The starting design is a 119-residue nanobody against Cas2, a CRISPR-associated endoribonuclease from Methanomicrobiales. All structures and effects on binding described here come from a predictive model, not from experiments.

Target sequence: MYVIIVYDINVDRVSKVCNFLRRYLTRVQNSVFEGEITDKQYAEIEYGLKHIIKKDEDSIRWYSFRMQDQVKVSSLGVEKADLCNII

Starting nanobody: QVKLQESGGGLVQPGGSLRLSCASSVPVSDLLYMGWYRQAPGKQRELVAGIFALGKIIYADSVKGRFTISRDDAKNTVFLQMNSLTTEDTAVYYCNALDYVRSDIGDYWGQGTQVTVSS

Residues are numbered sequentially along each chain, without an antibody numbering scheme.

The nanobody lies across the target's β-strands. In CDR1, Leu32 touches target Val32, and Tyr33 touches target Phe65. In CDR2, Phe52 covers target Tyr2, Ile4 and Phe65, Leu54 sits against target Thr26, Val28 and Glu34, and Lys56 forms a salt bridge with target Glu36. CDR3 reaches target Val6 and Tyr63 through Leu98, Tyr100 and Ile105, while its Asp104 pairs with target Arg61. Framework residues meet target Gln70, Val71 and Ile87.

Each step makes substitutions in the parent, the best nanobody so far, and is compared with it.

## Step 1

L32I and Y100D alter Leu32, which touches target Val32, and Tyr100, which covers target Val6, Gln29 and Val32. The variant ranks worse. Ile32 adds a contact with target Gln29, but Asp100 keeps only target Val32. A short, charged side chain is probably a poor replacement for a ring on this largely nonpolar patch.

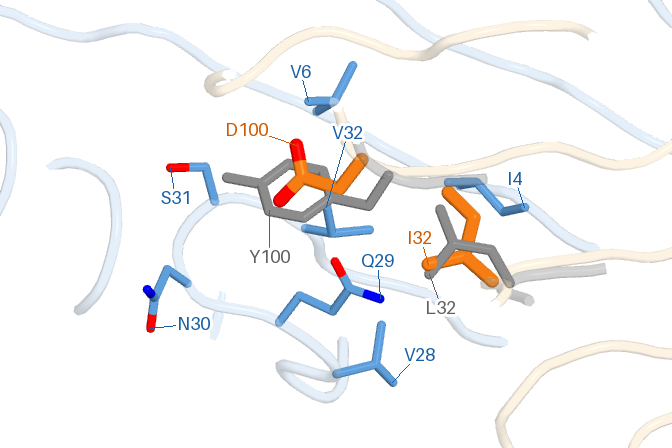
L32I and Y100D near target Val6, Gln29 and Val32, with old side chains gray, new ones orange and target residues blue. Here and below, any dashes link polar atoms that lie close in one sampled model; the text counts only contacts that most of the models share.

## Step 2

L32F comes with S103G, D107I and Y108H. Leu32 rests on target Val32, Tyr108 on target Ile86, and Ser103 and Asp107 only graze the target. Computed binding goes down. Phe32 spreads over target Ile4, Val6 and Val32, and Ile107 reaches target Tyr63 and Ile86. However, His108 finds no lasting partner, and the framework loses target Gln70 and Val71. The added nonpolar contact apparently cannot offset these losses.

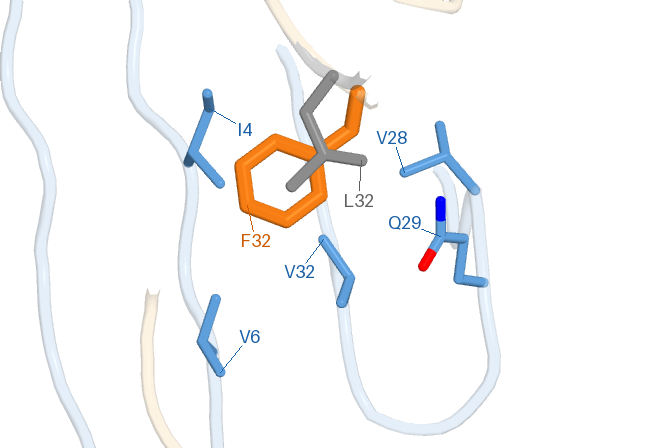
L32F beside target Ile4, Val6 and Val32.

## Step 3

L32M and L54H replace the leucine on target Val32 and the leucine whose backbone hydrogen-bonds to target Glu34. Predicted affinity is far lower. The nanobody cannot be placed reliably, so new contacts are unknown. A polar ring may fit poorly beside target Val28, though the methionine could also be responsible.

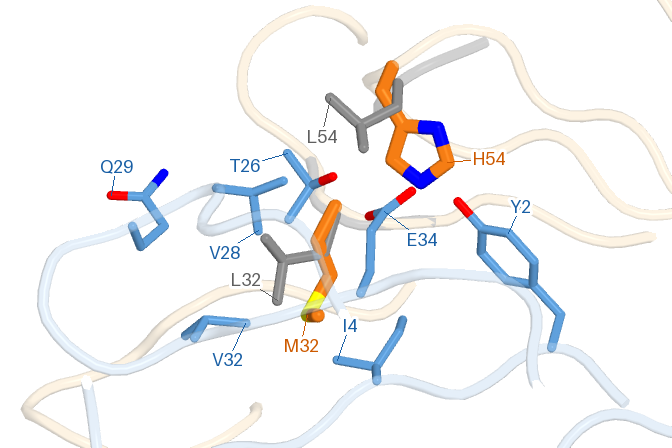
L54H and L32M overlaid on the parent's pose, near target Val28, Val32 and Glu34.

## Step 4

Y33F removes a hydroxyl from the ring touching target Phe65, and S103N enlarges a serine that skims target Val6 and Tyr7. This pair ranks better and becomes the parent. Phe33 keeps its partner, while Asn103 reaches target Asp8. Binder Val101 now touches target Leu83, the backbone of binder Asp107 hydrogen-bonds to that leucine's backbone, and binder Tyr108 moves from target Ile86 to Asn85. CDR3 seems better seated, which may outweigh a lost hydrogen bond to target Gln70.

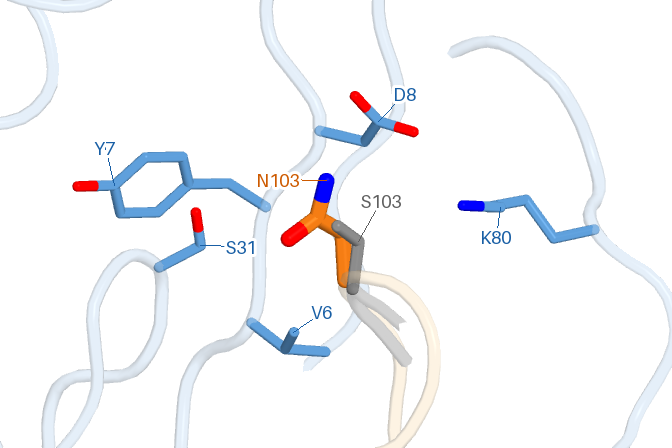
S103N beside target Val6, Tyr7 and Asp8.

## Step 5

In this parent, Leu32 touches target Ile4 and Val32, and Asn103 touches target Asp8. With L32M and N103D, computed binding goes down sharply. Met32 keeps only target Ile4, Asp103 puts a negative charge next to target Asp8, and CDR3 loses its hold on target Leu83. Charge repulsion is a likely cause, although L32M appears in both large drops so far.

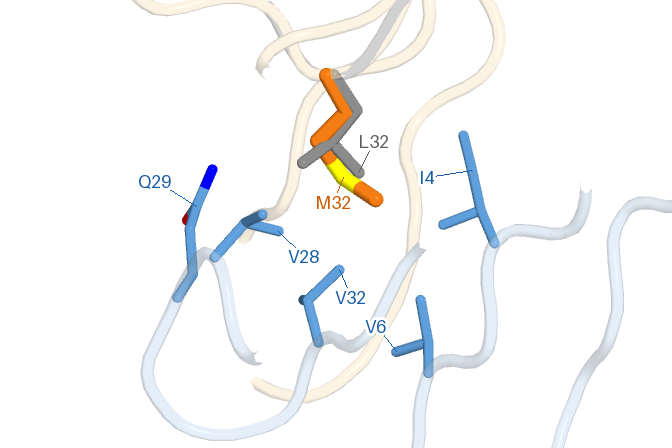
L32M near target Ile4 and Val32.

## Step 6

L32I, F52Y, L98M and I105T change the binder residues covering target Tyr2, Ile4, Val6, Val32, Tyr63 and Phe65. The result ranks far worse, and its placement is too uncertain to read contacts from. Tyr52 and Thr105 may bring hydroxyls onto surface that prefers hydrocarbon, but no single substitution can be blamed.

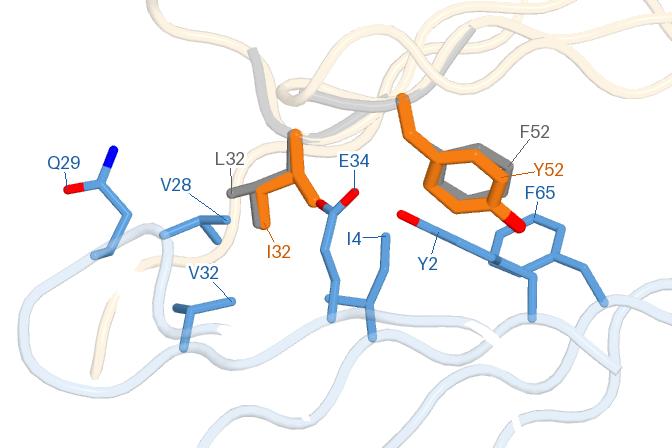
F52Y and L32I overlaid on the parent's pose, near target Tyr2, Ile4, Val32 and Phe65.

## Step 7

L54I, Y59Q, N103H and D107L alter the leucine on target Thr26, Val28 and Glu34, a tyrosine brushing target Met67, and the partners of target Asp8 and Leu83. Predicted affinity is much lower. His103 gains a hydrogen bond to target Ser31, but Ile54 merely touches target Glu34, and the backbone hydrogen bonds at binder positions 54 and 107 disappear. Isoleucine branches closer to the backbone than leucine does, which may spoil the fit.

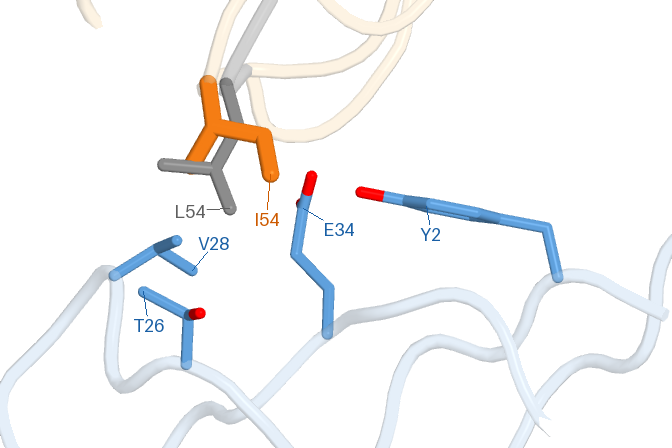
L54I beside target Thr26, Val28 and Glu34.

## Step 8

L32N and L54F replace the leucines on target Val32 and Val28, while G106A and D107R change the CDR3 residues next to target Leu83. Computed binding falls steeply, and no dependable binding position emerges. Phenylalanine may be too bulky for position 54, but the other substitutions could contribute.

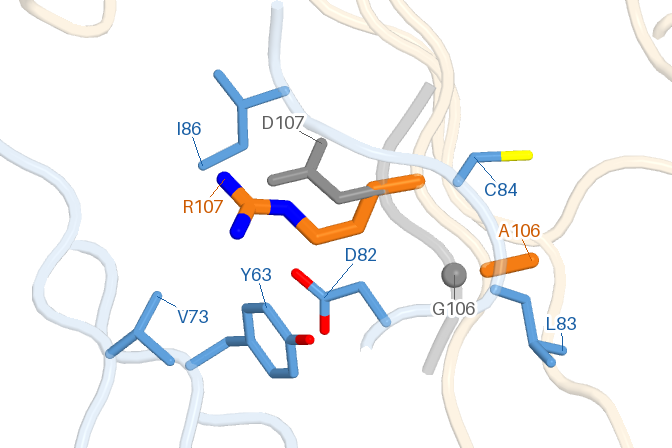
D107R and G106A near target Tyr63, Leu83 and Cys84.

## Step 9

L54V, Y59P, Y100R and D107E change the binder residues at target Glu34, Met67, Val6 and Leu83, respectively. This variant ranks far below the parent. Val54 loses target Thr26 and the backbone bond to target Glu34. Arg100 hydrogen-bonds to the backbone of target Asn30 but leaves target Val6, and Glu107 trades the bond to target Leu83 for contact with Ile86. The new polar contact probably cannot repay so much lost fit.

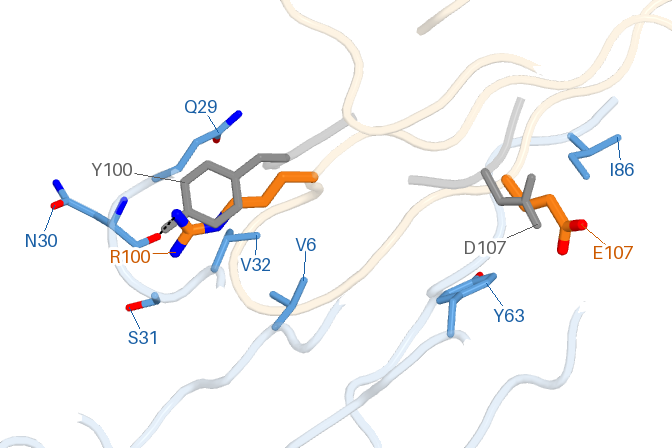
Y100R and D107E near target Val6, Asn30, Val32 and Ile86.

## Step 10

F52P removes the ring covering target Tyr2, Ile4 and Phe65, and D104T removes the charge paired with target Arg61. Predicted affinity is far lower. Pro52 reaches only target Tyr2, Thr104 touches target Leu83 instead, and binder Asn103 leaves target Asp8. Both the uncovered hydrophobic patch and the missing salt bridge are plausible causes.

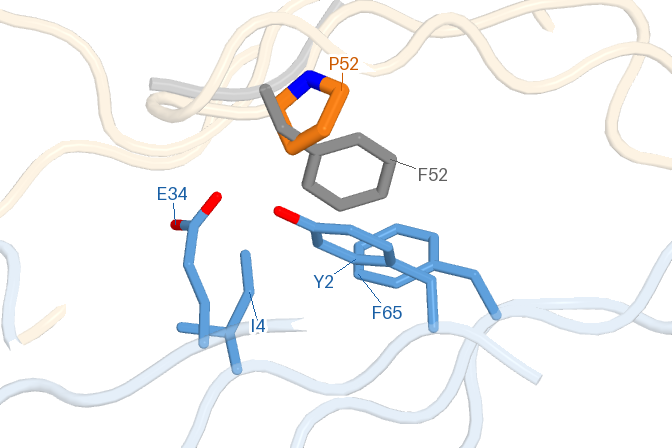
F52P beside target Tyr2, Ile4 and Phe65.

## Step 11

F52W, D104Y and I105F enlarge the residues at target Phe65, Arg61 and Tyr63, while Y108N shrinks the one along target Leu83, Cys84 and Asn85. The design ranks much worse, with no trustworthy model of the complex. Larger rings may crowd the interface, and tyrosine cannot form the salt bridge.

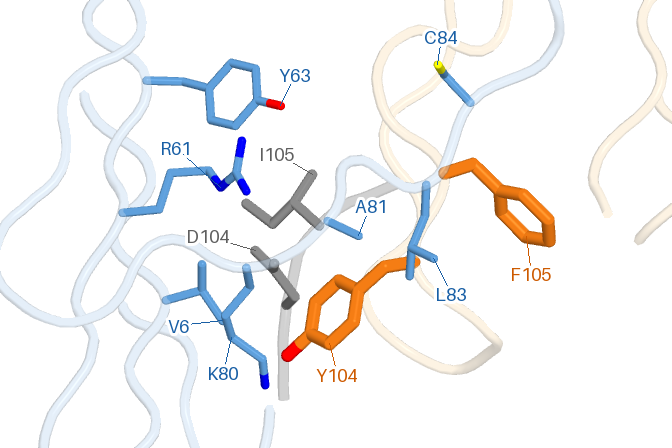
D104Y and I105F overlaid on the parent's pose, near target Val6, Arg61 and Tyr63.

## Step 12

F33Y restores the hydroxyl near target Phe65, and D107S changes the residue backbone-bonded to target Leu83. Computed binding is essentially unchanged, and the parent stays. Both contacts survive, as is reasonable for a retained ring and a bond made by main-chain atoms. The apparent tolerance at position 33 suggests that S103N supplied the gain in step 4.

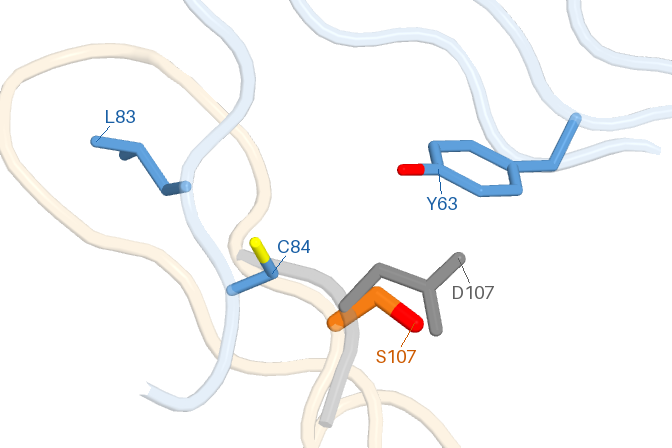
D107S beside target Leu83 and Cys84.

## Step 13

L32N, A53M, I58M and D99K come together. Leu32 touches target Ile4 and Val32, Ala53 grazes target Glu34, Ile58 rests on target Phe65 and Met67, and Asp99 has no persistent partner. Predicted affinity is higher, and all four substitutions pass into the new parent.

Asn32 hydrogen-bonds to target Gln29, and the longer Met53 reaches target Val28 and Gln29. Met58 keeps the same neighbors, Lys99 stays free, and framework Arg45 regains its backbone bond to target Gln70. The new contacts around target Gln29 may explain the gain, though none is tested alone. L32N also appeared in step 8, so that drop more likely came from its companions.

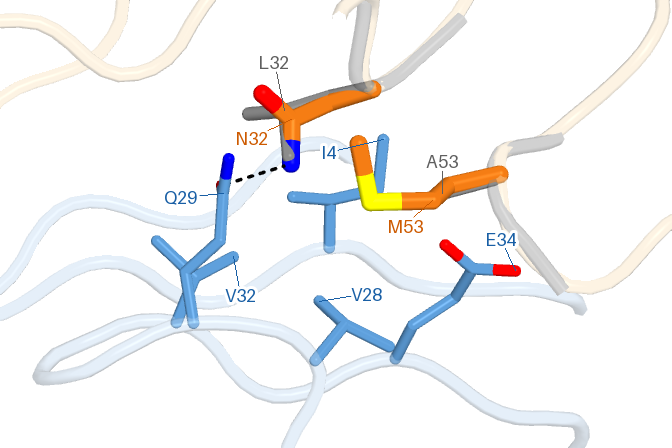
L32N and A53M near target Val28, Gln29 and Val32.

## Step 14

I57K changes a residue with no regular target partner, and D107S again changes the one bonded to target Leu83. The variant ranks level with the parent, which is retained. Lys57 stays off the interface, while Ser107 exchanges the backbone bond for contact with target Cys84. That bond therefore seems dispensable here.

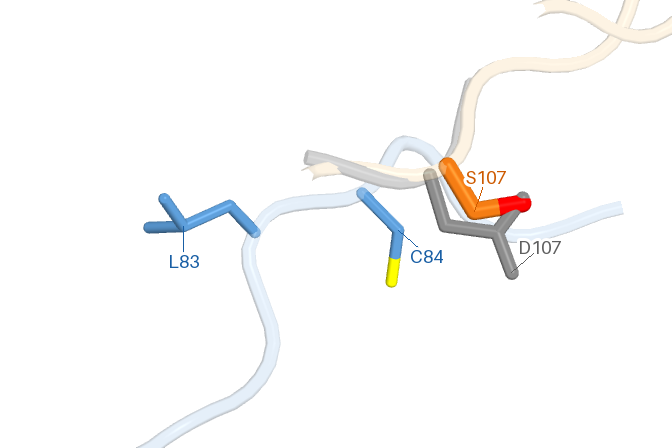
D107S next to target Leu83 and Cys84.

## Step 15

N32S shortens the hydrogen-bond partner of target Gln29, and L54F replaces the leucine on target Thr26, Val28 and Glu34. Computed binding goes down a long way, and the nanobody's position becomes uncertain. Serine may fall short of target Gln29, but suspicion rests more on position 54, where every replacement has accompanied a large drop.

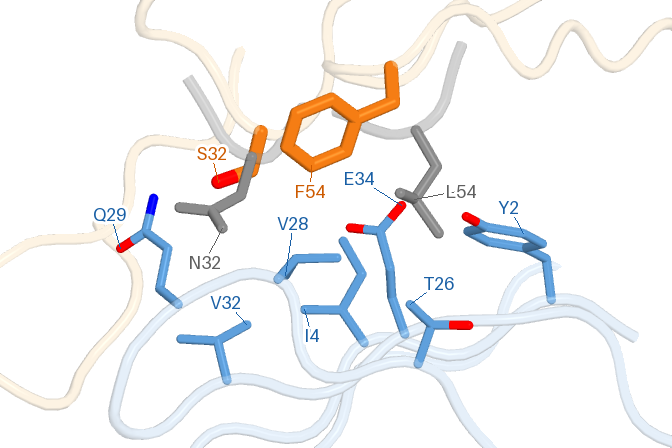
L54F and N32S overlaid on the parent's pose, near target Val28, Gln29 and Glu34.

## Step 16

G106A and D107S alter the glycine skimming target Leu83 and the aspartate bonded to it. Predicted affinity holds about steady, so neither is kept. Ala106 rests against target Leu83, while Ser107 loses the bond and only brushes target Cys84 and Asn85. These small changes either cancel or matter little.

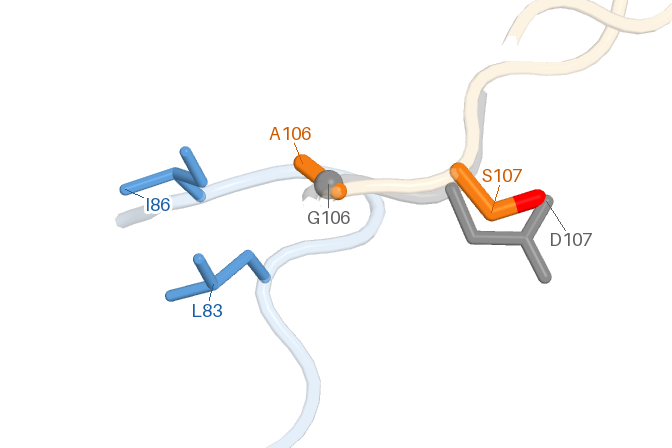
D107S and G106A near target Leu83 and Ile86.

## Step 17

N32Y, R102D, I105E and D107W change the partner of target Gln29, an arginine grazing target Lys80, the isoleucine on target Val6 and Tyr63, and the partner of target Leu83. The variant ranks worse. The nanobody shifts, with Tyr32 covering target Ile4, Val6 and Val32, and Trp107 covering target Tyr63, Phe65 and Val71. Glu105 keeps only a backbone hydrogen bond to target Tyr63, and the framework loses target Gln70 and Val71. As in step 2, bulky residues at positions 32 and 107 seem to gain contact at the framework's expense.

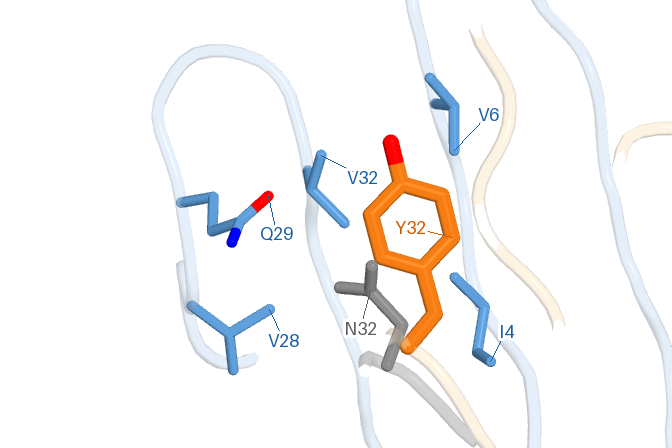
N32Y beside target Ile4, Val6 and Val32.

## The resulting design

The best design is the one from step 13, carrying L32N, Y33F, A53M, I58M, D99K and S103N. It ranks far better than the start, and its interface is predicted with confidence.

Final nanobody: QVKLQESGGGLVQPGGSLRLSCASSVPVSDLNFMGWYRQAPGKQRELVAGIFMLGKIMYADSVKGRFTISRDDAKNTVFLQMNSLTTEDTAVYYCNALKYVRNDIGDYWGQGTQVTVSS

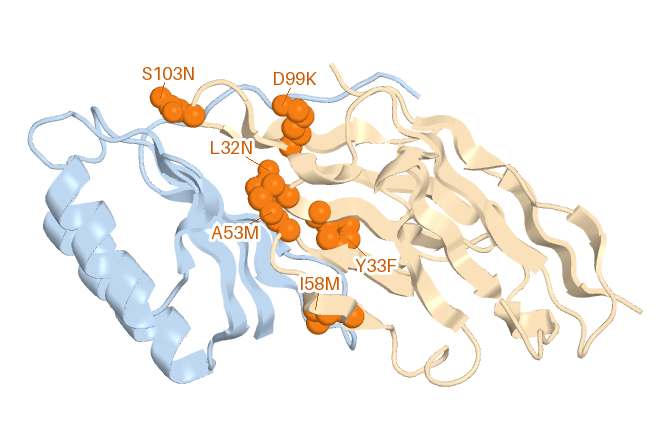
The final complex, with the target pale blue, the binder pale orange and side chains that differ from the start as orange spheres.

## What this target wants

The predictions favor nonpolar side chains of closely matched shape over the target's strands: Phe52 on target Tyr2, Ile4 and Phe65, Leu54 on target Thr26, Val28 and Glu34, Tyr100 on target Val6 and Val32, and Ile105 on target Val6 and Tyr63. Every variant replacing one of these ranks worse, although each also carries other substitutions.

Around this core, the favored design has neutral amides, Asn32 at target Gln29 and Asn103 at target Asp8, with Met53 reaching target Val28. It keeps the salt bridges from binder Lys56 to target Glu36 and from binder Asp104 to target Arg61, along with framework contacts at target Gln70 and Val71. Binder position 33 accepts phenylalanine or tyrosine, and modest changes at 57, 106 and 107 make little predicted difference.

The predictions argue against an acid beside target Asp8, charged replacements for binder Tyr100 or Ile105, and any of the tested changes at binder positions 52 and 54. Large rings at binder position 32 also appear best avoided, since the variants carrying them gain local contact yet rank worse.